Researcher: The target is a RecA-dependent nuclease (recombination enhancement) from unclassified Caudoviricetes, or possibly one domain of it: MSIDYSTFAFPKGSPKIKKKVQIKNKTNKLAYKEKKRESILTDNMERCYICGSKKCDIHEIFGGCRRQKSIEHKLVIPVCRHDHSNIRNFENWLHKTAQKKFEETHTREEFIKEFGKSFI

The starting design is a 93-residue minibinder: NEEDESEEAIKFAQYVMDRIFEYARSEASAYFEGDEEKLEIFLRALDFLEEEREKEIEEMKERGASLSFDEIFRFKHKYRKLMRILFEEVISQ

Backbone model:
Amino acid sequence: MSIDYSTFAFPKGSPKIKKKVQIKNKTNKLAYKEKKRESILTDNMERCYICGSKKCDIHEIFGGCRRQKSIEHKLVIPVCRHDHSNIRNFENWLHKTAQKKFEETHTREEFIKEFGKSFI
Amino acid sequence: NEEDESEEAIKFAQYVMDRIFEYARSEASAYFEGDEEKLEIFLRALDFLEEEREKEIEEMKERGASLSFDEIFRFKHKYRKLMRILFEEVISQ
Repeated sequence: MSIDYSTFAFPKGSPKIKKKVQIKNKTNKLAYKEKKRESILTDNMERCYICGSKKCDIHEIFGGCRRQKSIEHKLVIPVCRHDHSNIRNFENWLHKTAQKKFEETHTREEFIKEFGKSFI
Repeated sequence: NEEDESEEAIKFAQYVMDRIFEYARSEASAYFEGDEEKLEIFLRALDFLEEEREKEIEEMKERGASLSFDEIFRFKHKYRKLMRILFEEVISQ
């Protein structure tokens, strides 16, 4: 069963009766509007990848001078402000895993050309 | 090295799961405001799920698991599904 991160999020307010949680499945492959970023790392760009909360920033896996290449190759994840402040604790893993994902469809040499070095 | 990568992956998975459970507890406290009995039942269910989650994480450590983004997604999916089932059972009372 595919999880829509919003299926667990509790409804706002104080309902007195039970409510069926809406299953939402959005494909990131429909790159229609500039306001909506796509990722090869997750299917849902509307909820925090870590905790599932709304109100997310977009975290570029490779930052700094590599930020634009991360965006170009969709190596991004949505994270809430709280998790964004802690995500650097996992930087090494994120770099290596994102490189491995990129290299499913590209060579190591192509990665180094785009990102300046190998993180593996 | 591979041991360091496995350790980093498990540390990240553990962080993700801690944050998911923290979010669930926060949302449950808001949802069940004024109904301490149902809140307590649900929070105990989450404690049980956390115990099962910790056993699973220890198994991953013992086998030196390396987790991809897809594997972390599946892990999150499993526990969010279980949380939903328990939530629906509590509100049906």

Where do they meet?

Modeller: The binder's first helix lays F12, Y15, V16 and R19 against target I50. Binder F12 also reaches target Y49, F90 and W93, while R19 forms a salt bridge with target D83. From the third helix, F69 and I72 meet target W93. All structures here are predicted, and each effect comes from comparing modelled interfaces, not from measurement.

Researcher: With the starting design as the running best, would Y15L/S68T/I72T/F87L leave predicted binding the same?

Modeller: No, it would fall sharply. Binder Y15 lies against target I50 and F90 and hydrogen-bonds to D83 and N86, and leucine has neither its ring nor its hydroxyl. No reliable pose emerges, however, so the cause is uncertain.

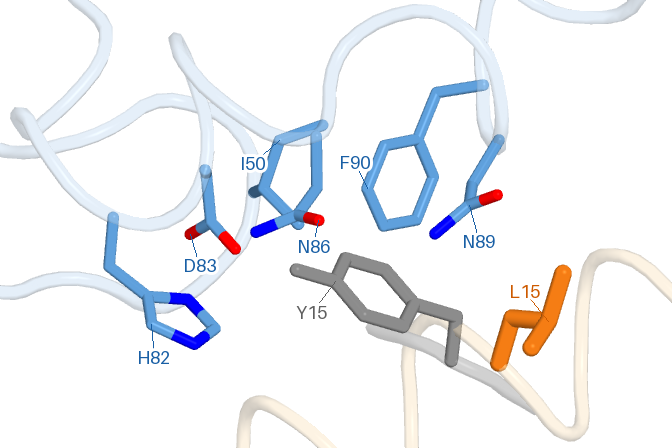
Y15L near target I50, D83, N86 and F90, with the old side chain gray, the new one orange and target residues blue. Each close-up shows one of several predicted models, with close polar atoms joined by dashes; the description keeps to bonds found in a majority of the models.

Researcher: Is complex formation predicted to be favoured or disfavoured by A24V/A30K/K81R?

Modeller: Favoured, so this candidate becomes the running best. In the first helix, A24 had no lasting contact, whereas valine reaches target F8 and F10. Binder R84 and F87 also gain target F8. K30 and R81 make no steady contact, so covering those aromatic rings is the likeliest explanation, though the mutations come together.

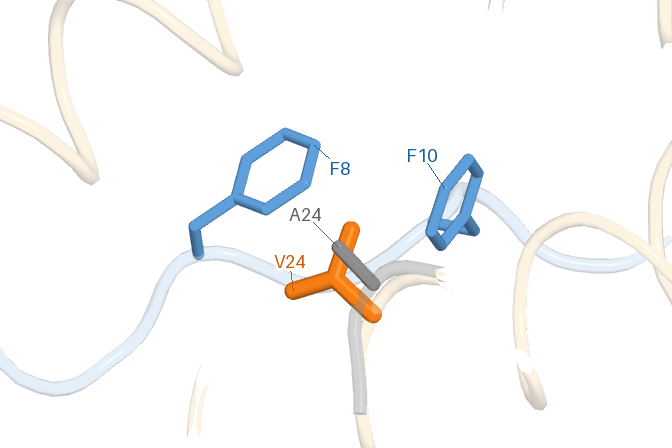
A24V with target F8 and F10.

Researcher: Is predicted binding lower or higher after R19K/L67F/K76R?

Modeller: Much lower. Lysine at binder 19 keeps the charge and hydrogen-bonds to target H82, but loses the D83 salt bridge, which may need arginine's broader tip. In the binder's loop, F67 also loses a backbone hydrogen bond to target W93, while R76 keeps its bond to target Y49.

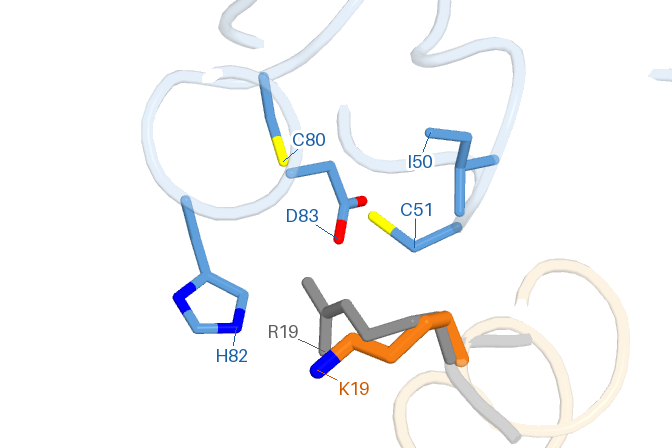
R19K with target I50, C51, H82 and D83.

Researcher: If A9F/Y15R/A28I were the only difference, would modelled binding hold steady?

Modeller: No, it would drop steeply, and the binder finds no dependable placement. Two first-helix alanines, facing target W93 and F10, grow larger, and a charge replaces the ring beside target I50. Crowding or lost packing could be responsible.

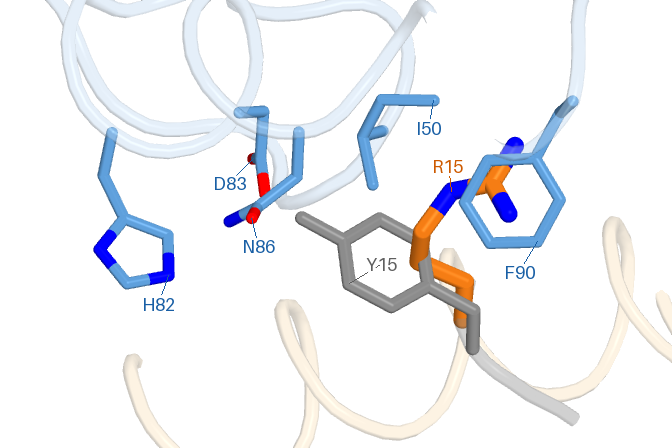
Y15R overlaid on the earlier pose, near target I50, D83, N86 and F90.

Researcher: Do the predictions favour the complex with K11W/V16L/V24F/R80H?

Modeller: They strongly disfavour it. Both binder valines, against target I50 and the F8/F10 pair, become bulkier, and histidine lacks the reach of R80, which hydrogen-bonds to the target C51 backbone. Without a trustworthy pose, poor fit is only a guess.

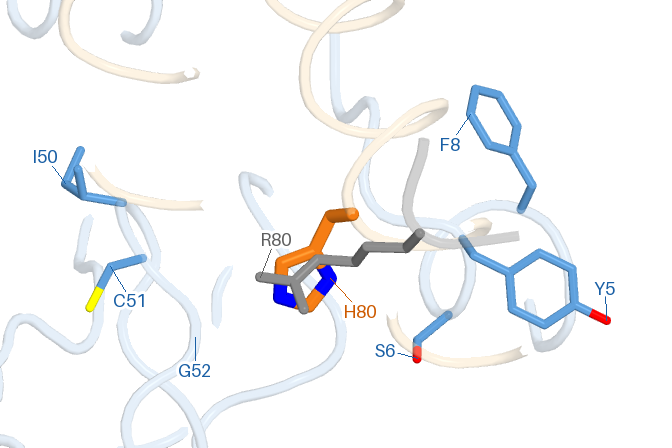
R80H near target S6, F8 and C51.

Researcher: Does V16I/L67Y/R80Y/F87S raise or lower expected binding?

Modeller: It lowers it greatly. Binder I16 still meets target I50, and Y80 keeps the bond to target C51. But F87, in the third helix, covered target F8, F10 and P11, and small, polar serine touches only F10. That plausibly contributes, as may Y67 losing target W93.

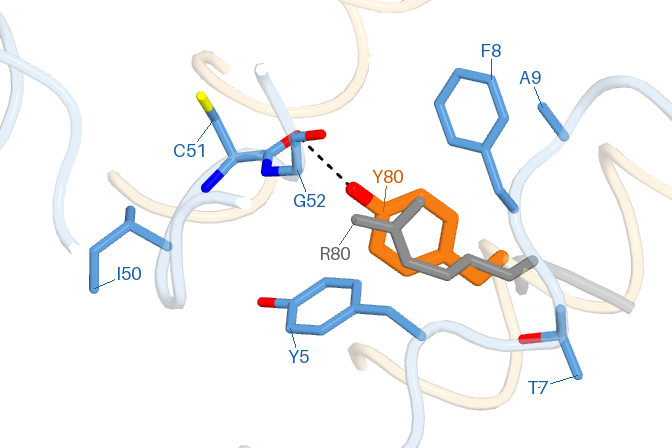
R80Y with target Y5, F8 and C51.

Researcher: Would predicted binding stay the same with I20T/E54K/F69A/H77A?

Modeller: No, it would increase, and this becomes the running best. Binder 20 trades packing against target C51 for a hydrogen bond to the I50 backbone, which binder K76 now bonds too. Binder 69 gives up target L41, Y49, L94 and T97, keeping only W93, and binder 77 leaves target Y5. K54 makes no steady contact. Satisfying the target's backbone may outweigh the lost packing, but no mutation is isolated.

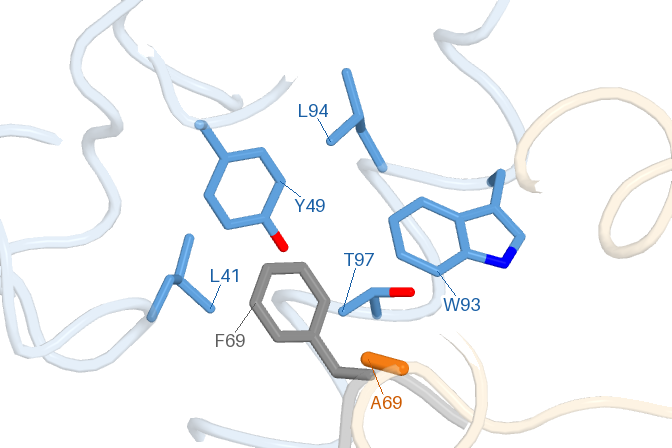
F69A with target L41, Y49, W93, L94 and T97.

Researcher: Is the modelled complex favoured or disfavoured by R19N/V24I/A28F/A77Q?

Modeller: Heavily disfavoured. Short, neutral N19 keeps only a hydrogen bond to target H82, without the salt bridge. The binder shifts, and its I24, F28 and Y31 lose target F10, so two parts of the interface appear to suffer.

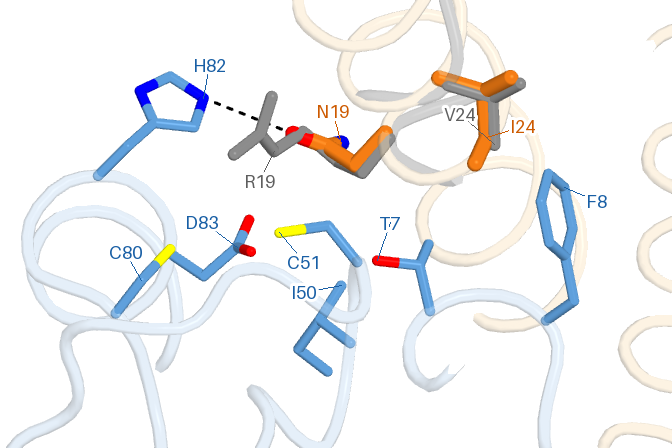
R19N and V24I with target F8, I50, H82 and D83.

Researcher: Is predicted binding higher or lower after Y15F/E36P/A65T/R80I?

Modeller: Neither; it is essentially the same, so the running best stays. Binder F15 loses its hydrogen bonds but still packs against target I50, D83, N86 and F90, suggesting that the ring matters more than the hydroxyl. Binder I80 stays on target T7 and F8 without arginine's backbone bond. P36 and T65 lie outside the interface.

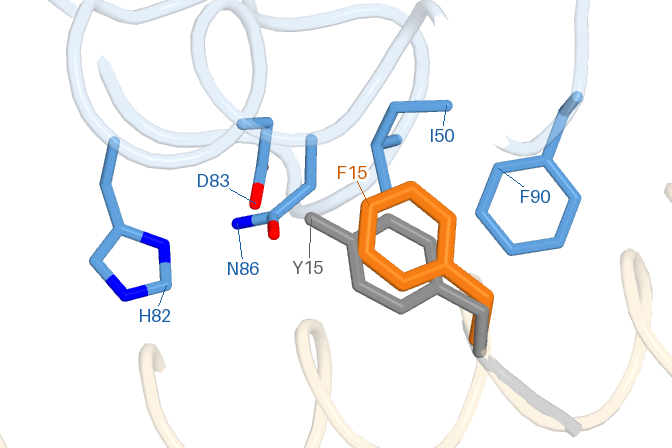
Y15F with target I50, D83, N86 and F90.

Researcher: Would V16Y/F32W/A77V/R81V leave expected binding unchanged?

Modeller: No, it would decrease greatly. Only binder 16 steadily touches the target, at I50 both before and after. Binder F73 loses target Y49, and K76 its bond to I50, though R80 gains one. Tyrosine may be too bulky here, as the earlier leucine and isoleucine may also be.

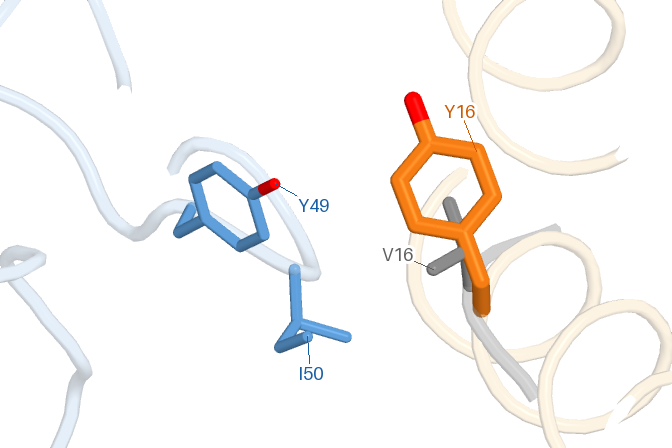
V16Y with target Y49 and I50.

Researcher: Does E8Q/Y15L/E27Y/R84L favour complex formation in the predictions?

Modeller: It strongly disfavours it. Neutral Q8 rests on target W93 instead of pairing with K96, and L15 loses target D83 and both hydrogen bonds. Binder Y27 gains a bond to the target P11 backbone, but the pose moves and L84 swaps target F8 for F10. The lost charge and ring are both suspects.

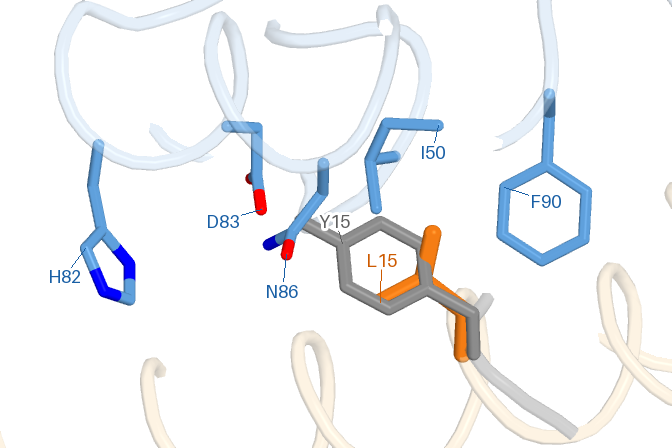
Y15L with target I50, D83, N86 and F90.

Researcher: Is modelled binding lower or higher with E8V/L67I/F87L?

Modeller: Far lower. Binder 8 again loses its salt bridge to target K96, although binder E5 picks it up. L87 holds target F8 but not F10 or P11, suggesting that leucine cannot span this patch as phenylalanine does. Binder 67 had little contact to lose.

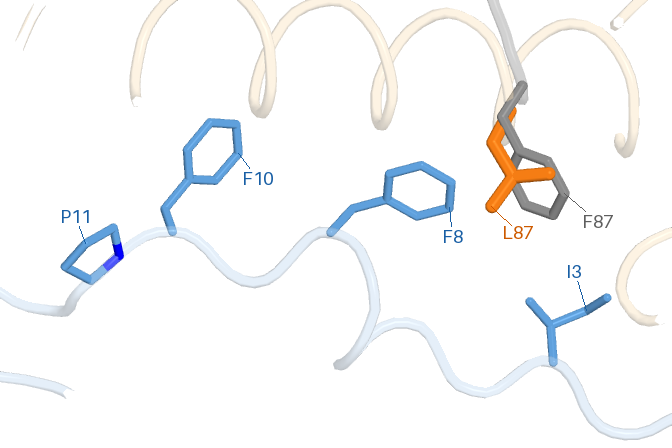
F87L with target F8, F10 and P11.

Researcher: If F12Y/R19N/A69G/F73L were the only change, would predicted binding be the same?

Modeller: No, it would fall a long way, with no convincing pose. Binder 12 adds a hydroxyl among target Y49, I50, F90 and W93, asparagine removes the charge facing target D83, and glycine may loosen the third helix. These possibilities cannot be separated.

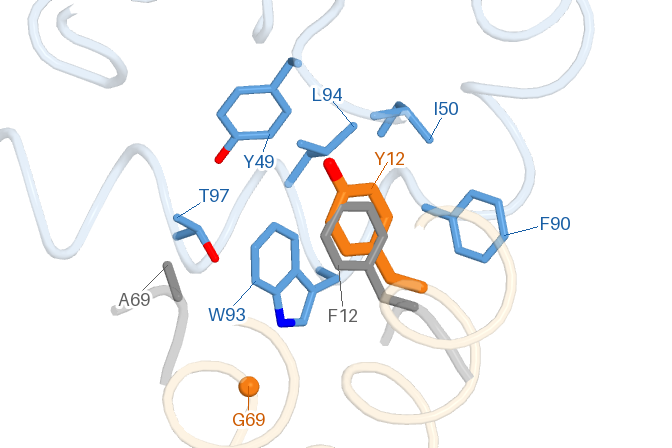
F12Y and A69G overlaid on the earlier pose, near target Y49, I50, F90 and W93.

Researcher: Is the complex predicted to be favoured or disfavoured by A9S/Y15F/F73M/Q93N?

Modeller: Neither, and the running best stands. Binder F15 keeps target I50, N86 and F90, flexible M73 takes over against target Y49, and S9 sits on target W93. The hydroxyl at 15 again looks dispensable.

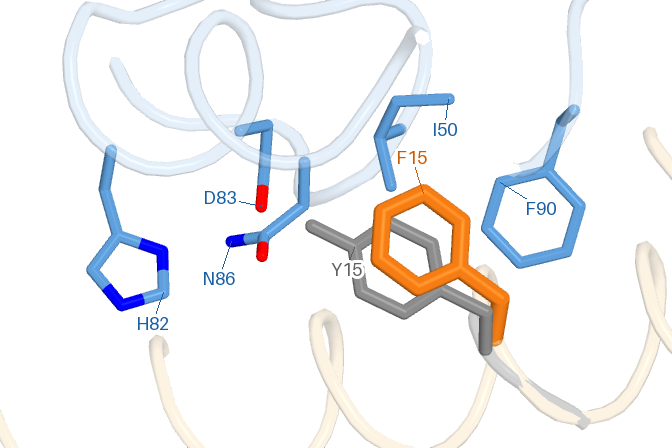
Y15F with target I50, N86 and F90.

Researcher: Does expected binding rise or fall after E8Y/R19Q/A69L/R84E?

Modeller: It falls. Binder Y8 and Q19 stay in contact but give up their salt bridges to target K96 and D83. L69 adds target T97, and E84 remains on target F8. The added packing apparently does not replace the charge pairs.

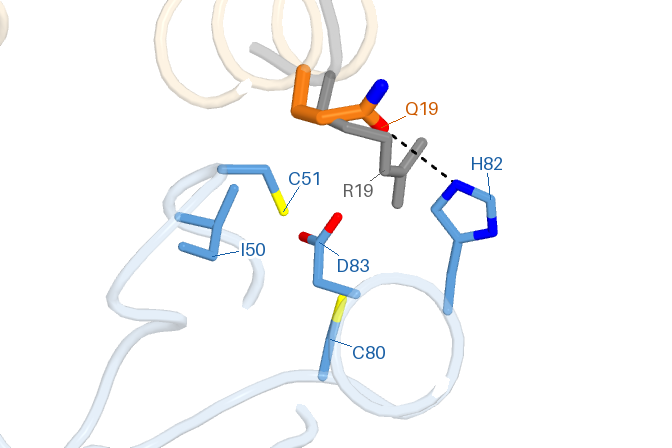
R19Q with target I50, C51, H82 and D83.

Researcher: Would modelled binding remain the same with K11R/F73M/R80A/I91V?

Modeller: Yes, roughly, so nothing is carried forward. Binder R11 only grazes target F90, and M73 again meets target Y49. Even alanine at binder 80 touches target T7 and F8, so arginine's hydrogen bond there seems optional.

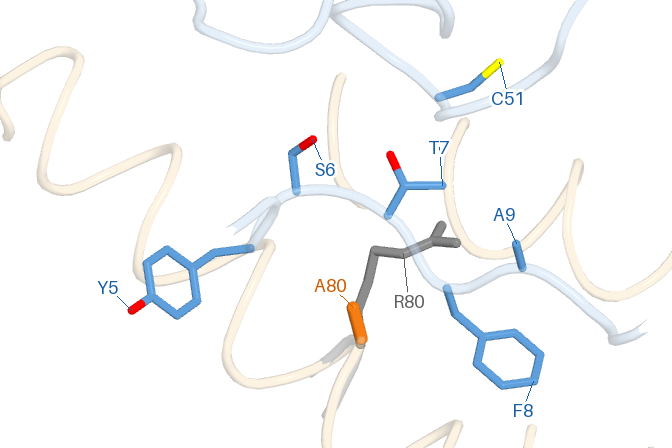
R80A with target T7 and F8.

Researcher: Is predicted complex formation helped or hindered by Y15F/E36P/R80I?

Modeller: Neither, and the running best is retained. Binder F15 keeps tyrosine's packing partners, and I80 meets target Y5, T7 and F8. This matches the earlier candidate that also carried A65T, so that loop mutation appears to matter little.

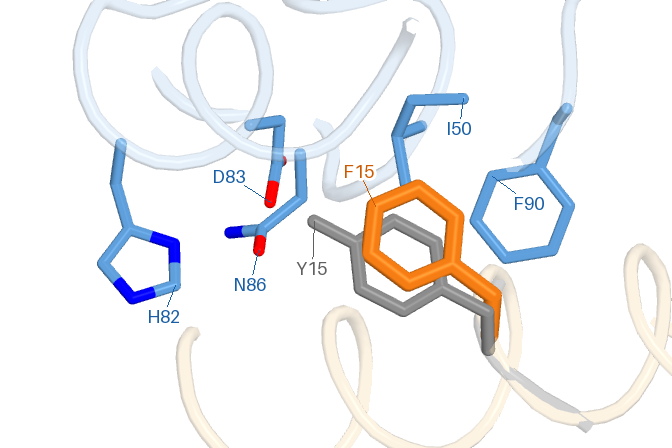
Y15F with target I50, D83, N86 and F90.

Researcher: Is predicted binding lower or higher after A69L/I72A/F87I?

Modeller: Much lower. These third-helix mutations shift the pose. Binder 69 and 72 still meet target W93, with L69 also reaching K96 and K100, but I87 loses target F8, F10 and P11 altogether. Binder E8 loses its salt bridge too. Removing the ring at 87 is again a likely contributor.

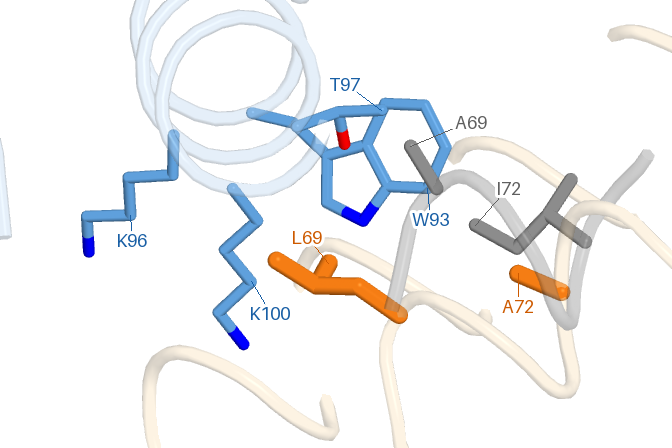
A69L and I72A near target W93, K96, T97 and K100, with the old binder overlaid on the new pose.

Researcher: Would R19Q/Y23V/A28H leave expected binding as it is?

Modeller: No, it would decrease. Binder Q19 loses target D83, and V23, with no hydroxyl, loses the hydrogen bond to target R47 as well as contact with G52. The binder shifts, and its H28 and Y31 leave target F10. Any of these losses could contribute.

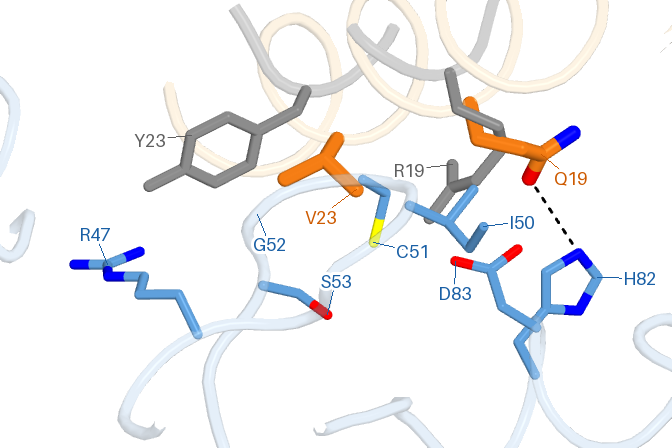
R19Q and Y23V with target R47, C51, S53, H82 and D83.

Researcher: Which design is best overall?

Modeller: The one combining A24V/A30K/K81R with I20T/E54K/F69A/H77A. It has a confident modelled interface and is predicted to bind far better than the start: NEEDESEEAIKFAQYVMDRTFEYVRSEASKYFEGDEEKLEIFLRALDFLEEERKKEIEEMKERGASLSADEIFRFKAKYRRLMRILFEEVISQ

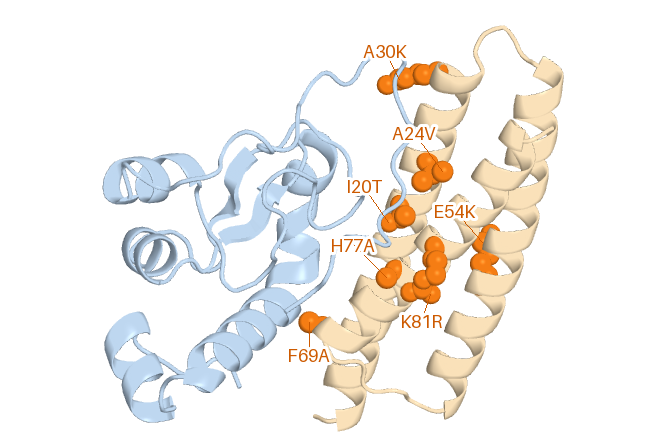
The whole final complex, with the target pale blue, the binder pale orange and side chains that differ from the start as orange spheres.

Researcher: What does this target want from a binder?

Modeller: Allowing for mutations always coming in groups, the predictions favour covering two hydrophobic patches. Around target I50, F90 and W93, that means binder F12, a compact V16 and an aromatic ring at 15, either tyrosine or phenylalanine. On target F8, F10 and P11, it means V24, a small A28 and the ring of F87.

They also favour well-placed polar partners: binder R19 for target D83, E8 for target K96, Y23 for target R47, and T20 and K76 for the target I50 backbone. Binder 69 can be small, 73 accepts methionine, and 80 accepts alanine or isoleucine, although candidates with a ring at 80 fare poorly. The predictions argue against enlarging 16, 24 or 28, removing the rings at 15 or 87, and replacing E8 or R19, even with lysine at 19.